# Nanobody variants against bacterial thioredoxin

The starting design is a 119-residue nanobody (VHH) that sits along a helix of bacterial thioredoxin, a small redox protein, and reaches onto a neighbouring loop. The structures are computed, and every statement about binding is a prediction from a modelled interface, not a measurement.

Target sequence: MVKDINAEEYEQIKDSKNTVVIDFHATWCGPCKILSPILEELQGEMNDVEFVKLDVDQFPEISGANQVMGVPTVVILKDGEIKERFVGVQPKEVIKEKILAIS

Starting nanobody: QLQLVETGGGLVKPGGSLRLSCVVSGFTFSNYYDAWVRQAPGKELEWVSSIESSNRNSYYEDSVKGRFTISTDNAKNTLYLQMSSLKPEDTAVYYCARVDEETYARVYWGQGTQVTVSS

In silico complex, binder last:
């Protein structure tokens, strides 16, 4: 299950040597409800990739620091650097290809 | 096995209307989040509309508000998208999707139906 993280956990995960996928979401966000299960499936398929999610209403500072302008926004980190950012729902295989290209 | 099958796509002139259907077969539903998602040629997937089975609330992407209506017929286990005032930019493959509202563990997809809006 993709973990909904807090600010302390975010600070720890961004230093991870693994590829990190962060789903910036909100409870009122319709398309977030479609993207979330896609990322759950990818987490089950990609053991070396860390998947987390973060509520933009609870953590607006972190969302702003990642230049999140709308929800859902996915940020893919490698070695503490943002390598990819996209907004909206994407097909599972497209997201998987983006992650693999970075990892 | 849960299966979703879209029908009702086709070629229509600007300003026209189409009604998409998504027949769901397999398990009986309790609480599900149903959605229409589209993909135009060479473009990313775009969420169009959703309906929550638990409370029947519906939601729309801004560009389709007032033109599209999502609905369900529980007796026929069918999800609908009524599209009116169609524009060329509505041209896409339209997919229906279902997510278990309680777990959000996976998405069940249909095969898609082509909608083409052209003079």
């Amino acid at each position: 299950m993709v973990k909904d993280i807090n600010a302390e956990e975010y600070e720890q995960i961004k230093d991870s040597k693994n590829t990190v996928v962060i789903d910036f979401h909100a409870t009122w966000c319709g398309p977030c409800k479609i993207l979330s299960p896609i990322l759950e499936e990818l987490q089950g398929e990609m053991n070396d990739v860390e998947f987390v999610k973060l509520d933009v209403d609870q953590f607006p500072e972190i969302s702003g620091a990642n230049q999140v302008m709308g929800v859902p926004t996915v940020v893919i980190l490698k070695d503490g650097e943002i390598k990819e950012r996209f907004v909206g729902v994407q097909p599972k295989e497209v997201i998987k290809e983006k992650i693999l290209a970075i990892s | 096995q849960l299966q979703l099958v879209e029908t009702g796509g086709g070629l229509v002139k600007p300003g026209g209307s189409l009604r998409l259907s998504c027949v769901v077969s397999g398990f009986t539903f309790s609480n599900y989040y149903d959605a229409w998602v589209r993909q135009a040629p060479g473009k990313e997937l775009e969420w169009v509309s959703s309906i929550e089975s638990s409370n029947r609330n519906s939601y729309y992407e801004d560009s389709v508000k007032g033109r599209f209506t999502i609905s369900t017929d529980n007796a026929k286990n069918t999800l609908y998208l009524q599209m009116s005032s169609l524009k060329p930019e509505d041209t896409a493959v339209y997919y229906c999707a279902r997510v278990d509202e309680e777990t959000y563990a996976r998405v069940y997809w249909g095969q898609g139906t082509q909608v083409t809006v052209s003079s």

Residues are numbered sequentially along each chain, with no antibody numbering scheme. At one end of the target helix, the binder's CDR1 residues Y33 and A35 and framework residues W47 and W109 cover target G30, P31, K33 and I34, while E52 of CDR2 forms a salt bridge with target K33. Further along, CDR3 residues V99, Y104, R106 and V107 follow the helix past target P37 to E41. On the loop, binder L45 rests against target V89, Q90 and P91, and binder E44 hydrogen-bonds to Q90.

Each step makes one swap in the current lead, the best design so far, and is judged against it. Swaps always name binder residues.

## CDR1 and its neighbours along the helix

Step 1 is V99Y, which replaces a CDR3 valine resting on target P37 with a much larger aromatic residue. The predicted effect is negative. The variant has no reliable modelled pose, so its contacts are unknown, but the space beside the proline may be too tight for a tyrosine ring.

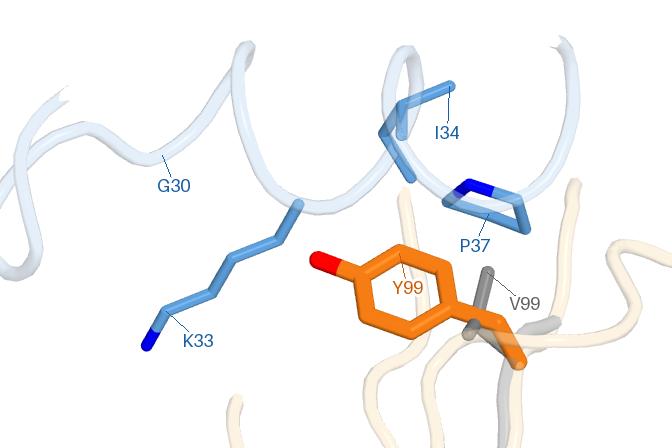
V99Y laid onto the earlier design's pose, with the old side chain in gray, the new one in orange, and target G30, K33, I34 and P37 in blue. Here and below, any dashes link polar atoms that lie close in one sampled model; the text follows the consensus of the predictions, so the two can differ.

Step 2, Y33K, changes the CDR1 tyrosine that hydrogen-bonds to the backbone of target G30 and lies against target G30, K33 and I34. Predicted binding is weaker, and the binder cannot be placed with confidence. Lysine lacks the flat ring and the hydroxyl, and it would probably bring a positive charge close to the target's own K33.

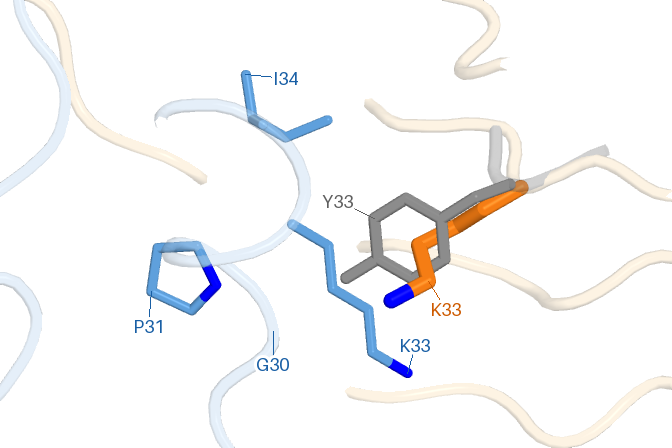
Y33K overlaid on the earlier pose, beside target G30, P31, K33 and I34.

In step 3, V107N puts a polar amide in place of the CDR3 valine that touches target P37 and hydrogen-bonds through its backbone to target E41. This has a negative predicted effect and leaves the pose uncertain. Asparagine could in principle keep a backbone bond, so the loss of nonpolar packing is the likelier cause.

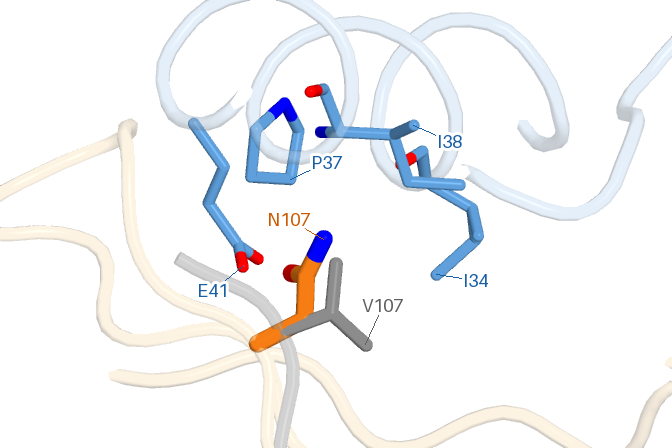
V107N placed on the earlier pose, with target I34, P37, I38 and E41.

Step 4 is Y33E, an acid in place of the tyrosine that covers target G30, K33 and I34. The variant is predicted to bind more weakly, and no dependable pose emerges. Glutamate could pair with the target's lysine, but that possibility apparently does not make up for the ring and its hydrogen bond.

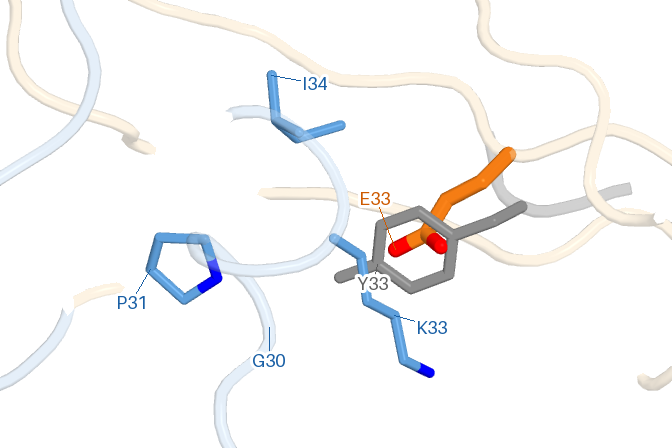
Y33E near target G30, P31, K33 and I34.

Step 5 moves to CDR2, where E52W replaces the glutamate that forms the salt bridge with target K33. Predicted binding weakens. With no trustworthy pose, the reason is an inference: the swap removes a complementary charge and adds a bulky ring where a flexible, polar side chain meets the lysine.

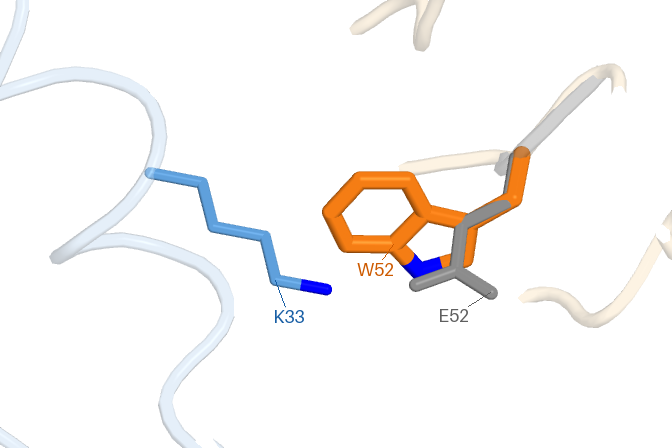
E52W laid onto the earlier pose, next to target K33.

Step 6, Y33R, exchanges the tyrosine bonded to the backbone of target G30 for arginine, which also offers a flat group and hydrogen-bond donors. The predicted effect is negative, and the placement of the binder is unclear. Arginine's greater reach and its positive charge may both be awkward beside target K33.

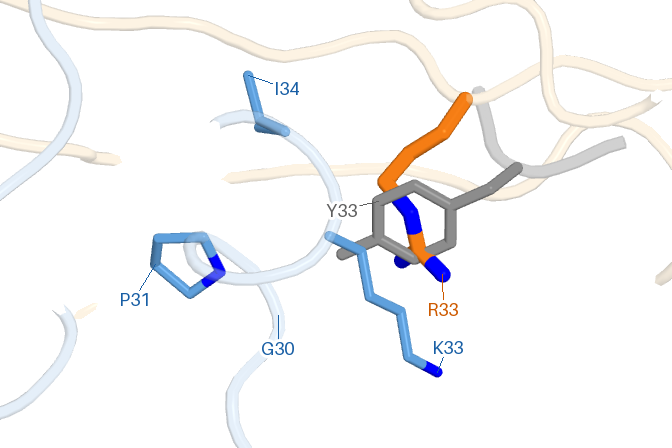
Y33R with target G30, P31, K33 and I34.

In step 7, Y33L puts an uncharged, hydrophobic side chain where the tyrosine meets target G30, K33 and I34. Binding is again predicted to be weaker, without a settled pose. Since basic, acidic and aliphatic replacements all fall short, the site probably depends on tyrosine's combination of a broad ring and a well-placed hydroxyl. These swaps do not separate the two contributions.

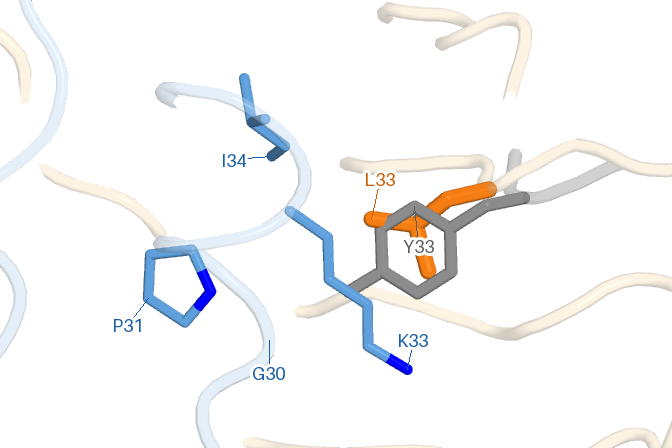
Y33L alongside target G30, P31, K33 and I34.

Step 8 is A35L, enlarging the CDR1 alanine that touches target I34. Its predicted effect is negative, and the model gives no reliable arrangement of the complex. Leucine is chemically a natural partner for isoleucine, which points to size as the problem. Binder Y33 and W109 also contact target I34 and may leave room for little more than a methyl group.

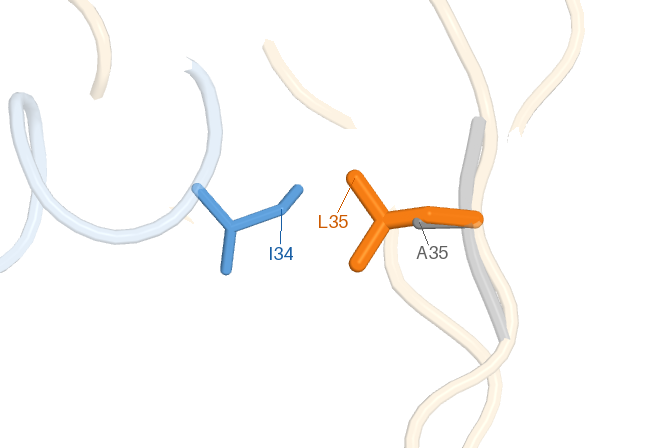
A35L overlaid on the earlier pose, with target I34.

## CDR3 and the edge of the interface

Step 9, Y104I, replaces the CDR3 tyrosine lying across target K33 and P37 with a branched aliphatic residue. Predicted binding is weaker, so the starting design is still the current lead. The new contacts cannot be read with confidence, but a short, branched side chain plausibly covers the lysine's long carbon chain less well than a ring does.

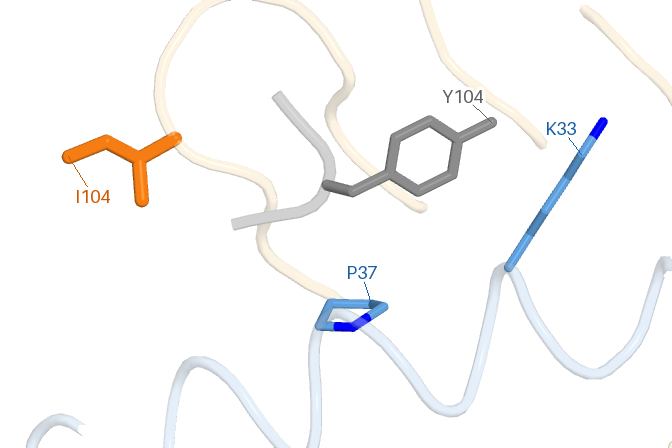
Y104I placed on the earlier pose, near target K33 and P37.

Step 10 is A105E, at a CDR3 alanine that only grazes target P37, E40 and E41. The predicted effect is strongly positive, and the variant becomes the current lead. The glutamate brushes the same residues just as lightly, while binder Y104 loses its contact with target P37. These contacts do not explain the gain, and charge alone would argue against placing an acid near target E40 and E41.

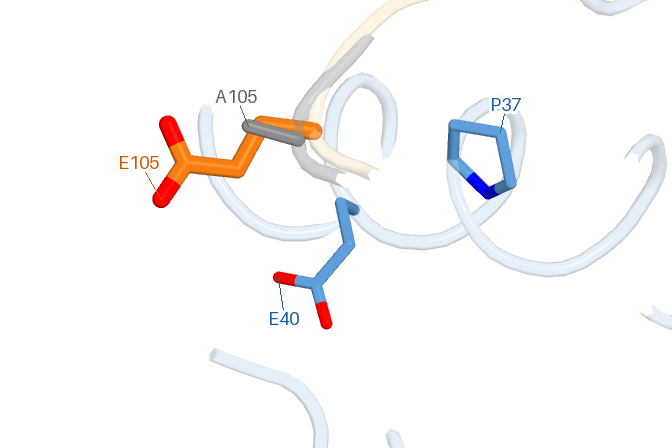
A105E beside target P37 and E40.

In step 11, V107P introduces proline at the valine that rests on target P37 in the current lead. The prediction is for weaker binding. The nanobody takes a different pose, with the proline against target W28. Proline restricts the backbone and has no amide hydrogen to donate, so it may disturb the way CDR3 lies along the helix.

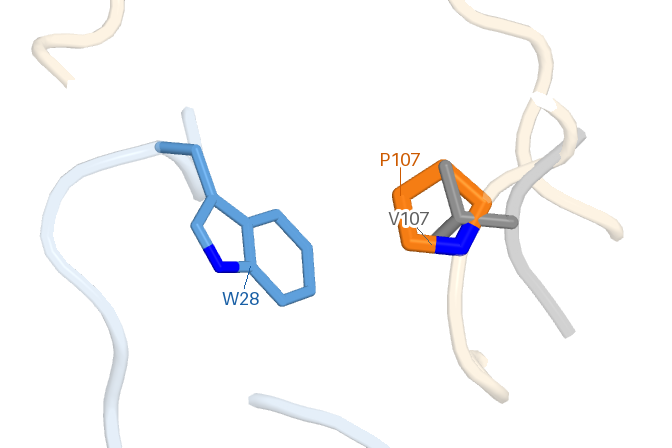
V107P near target W28, with the old binder laid onto the new pose.

Step 12, S58T, adds a methyl group to a CDR2 serine that makes no consistent contact with the target. Predicted binding is stronger, and the current lead now carries S58T+A105E. The threonine has no lasting target contact either, so the interface offers no direct explanation. An indirect effect of its branched side chain on the shape of CDR2 is possible.

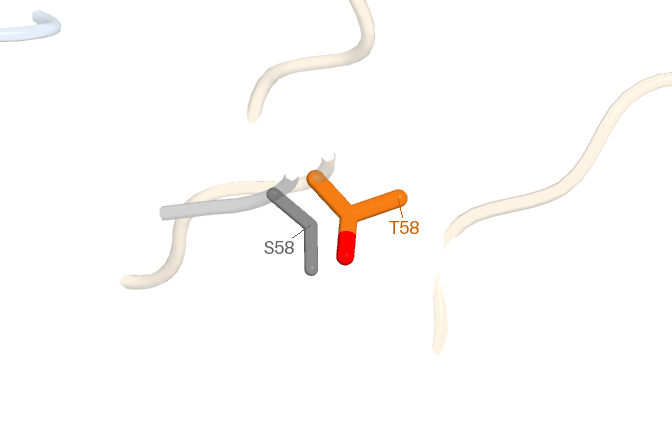
S58T, with no target residue close enough to be drawn.

## The helix face from target K33 to E41

Step 13 is A35R, which puts a long, charged side chain at the alanine touching target I34. Predicted binding is far weaker, and no credible pose is found. As with leucine at this position, crowding is the likely cause, and arginine would add the cost of burying a charge against a hydrophobic residue.

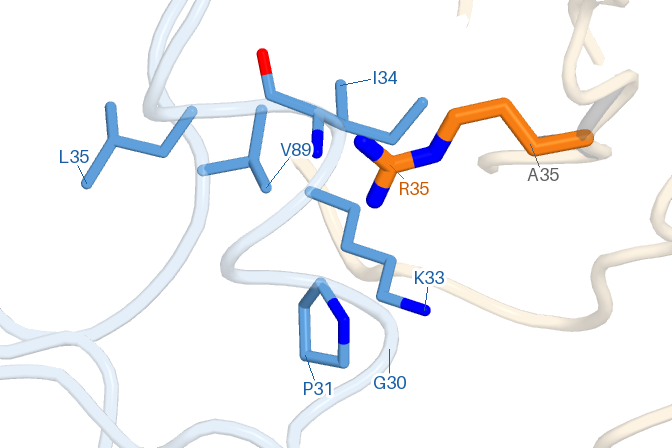
A35R laid onto the earlier pose, among target G30, P31, K33, I34, L35 and V89.

In step 14, E105M trades the glutamate that skims target P37, E40 and E41 for an uncharged side chain of similar length. The predicted effect is about neutral, and the current lead keeps its glutamate. Methionine does settle against target M1 and E40, but the added contact brings no clear benefit. The tie suggests that the earlier gain at this position does not require a negative charge.

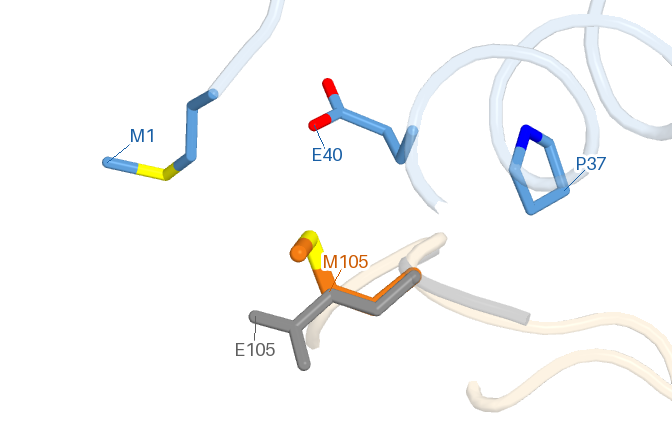
E105M with target M1, P37 and E40.

Step 15, V107Y, enlarges a valine that in the current lead nestles among target I34, P37 and I38, its backbone hydrogen-bonded to target E41. The predicted effect is strongly negative. The binder adopts another pose, in which the tyrosine lies on target W28 and hydrogen-bonds to the backbone of target V71. The ring probably cannot fit the valine's niche, and its new contacts do not appear to compensate.

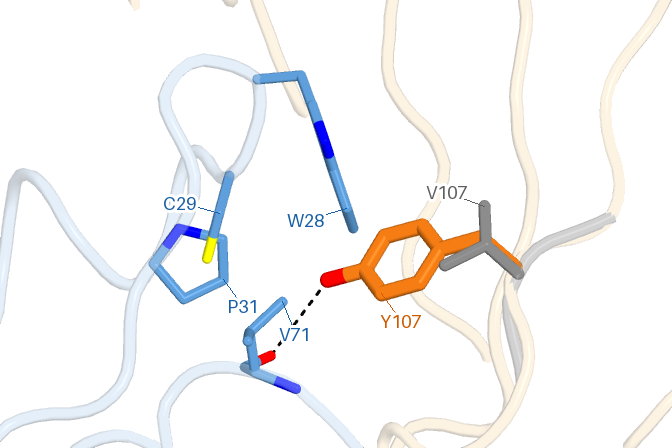
V107Y with target W28, C29, P31 and V71, the old binder laid onto the new pose.

Step 16 is R106L, replacing the CDR3 arginine that leans on target E41 with a shorter, nonpolar residue. Binding is predicted to be much weaker, with the pose left in doubt. Although the arginine makes no salt bridge in the current lead, its reach and positive charge probably suit this acidic stretch of the helix, and leucine supplies neither.

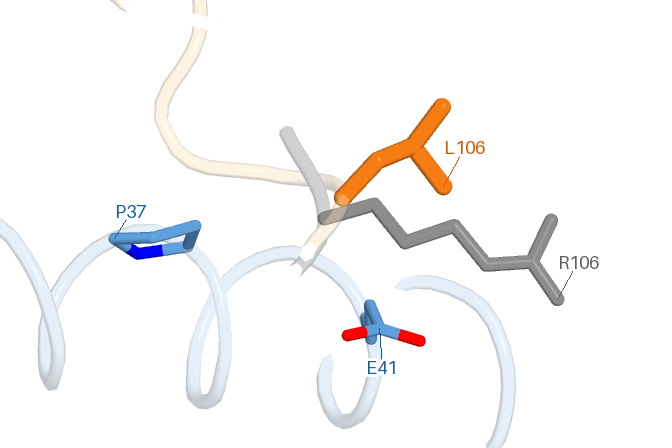
R106L overlaid on the earlier pose, beside target P37 and E41.

In step 17, Y104E puts an acid in place of the tyrosine that now rests on target K33 alone. A large negative effect is predicted, and the binder has no well-defined position. Taken with Y104I, this suggests that the lysine serves here as a surface for a ring to lie on. It already has a charge partner in binder E52.

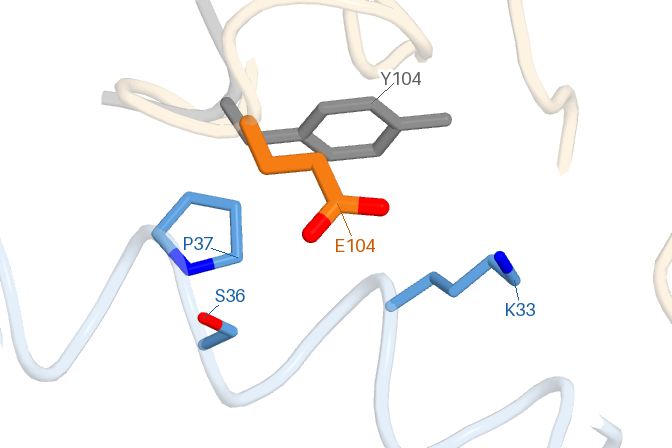
Y104E near target K33, S36 and P37.

Step 18, E105T, exchanges the glutamate at the fringe of target P37, E40 and E41 for a small, branched, polar residue. The predicted effect is positive, so threonine goes forward alongside S58T in the current lead. It touches the same residues just as faintly, which leaves the gain unexplained by contacts. Position 105 may act through the conformation of CDR3 more than through the target surface.

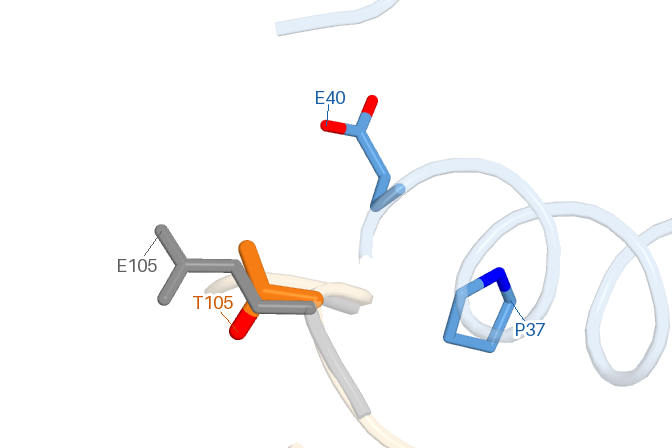
E105T beside target P37 and E40.

Step 19 is Y104W, a larger aromatic in place of the tyrosine lying on target K33. Predicted binding is essentially unchanged, and the current lead keeps its tyrosine. Tryptophan holds the contact with the lysine. Elsewhere, binder R106 gains a salt bridge with target E41, and binder Y33 no longer packs against target G30. The tolerance for tryptophan, but not isoleucine or glutamate, supports a preference for an aromatic ring.

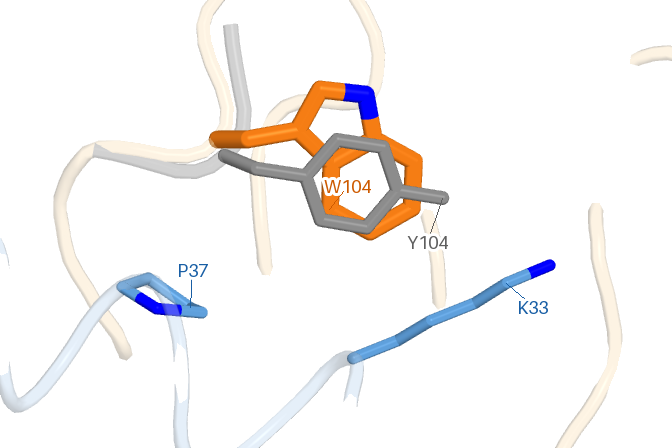
Y104W with target K33 and P37.

## The whole interface

The best design of the series is the one from step 18, which differs from the start by S58T+A105T. Its predicted binding is far stronger than that of the starting design, and its interface is modelled with confidence.

Final nanobody: QLQLVETGGGLVKPGGSLRLSCVVSGFTFSNYYDAWVRQAPGKELEWVSSIESSNRNTYYEDSVKGRFTISTDNAKNTLYLQMSSLKPEDTAVYYCARVDEETYTRVYWGQGTQVTVSS

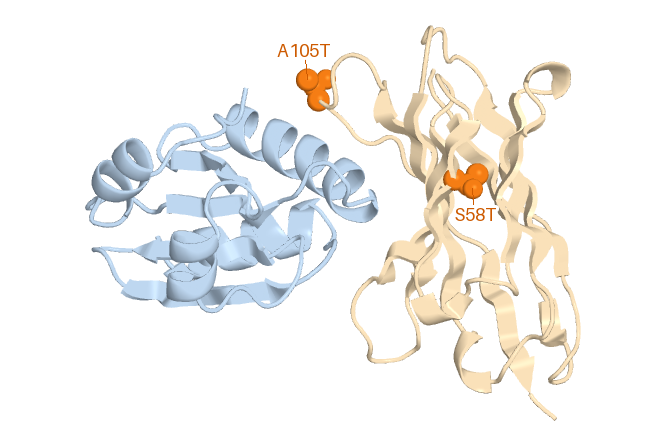
The whole final complex, with the target in pale blue, the binder in pale orange, and the side chains changed by S58T+A105T as orange spheres.

The predictions favor a binder that covers the nonpolar face of the target helix with closely fitting side chains. Binder position 33 is best served by tyrosine, which bonds to the backbone of target G30 and covers target K33 and I34. Small or compact nonpolar residues suit the centre: binder A35 on target I34, binder V99 on target P37, and binder V107 on both, with its backbone bonded to target E41. Framework residues L45, W47 and W109 complete the modelled interface, though no step tests them.

Around that centre, the predictions favor an acid at binder position 52 and an aromatic ring at 104, both facing target K33, and arginine at 106 beside target E41. Threonine ranks best of the residues tried at binder positions 58 and 105. These make little or no contact with the target, so such positions are worth varying too.

The swaps to avoid, by these predictions, are added bulk at binder positions 35, 99 and 107, asparagine or proline at 107, non-aromatic residues at 33 and 104, and hydrophobic replacements for the charges at 52 and 106.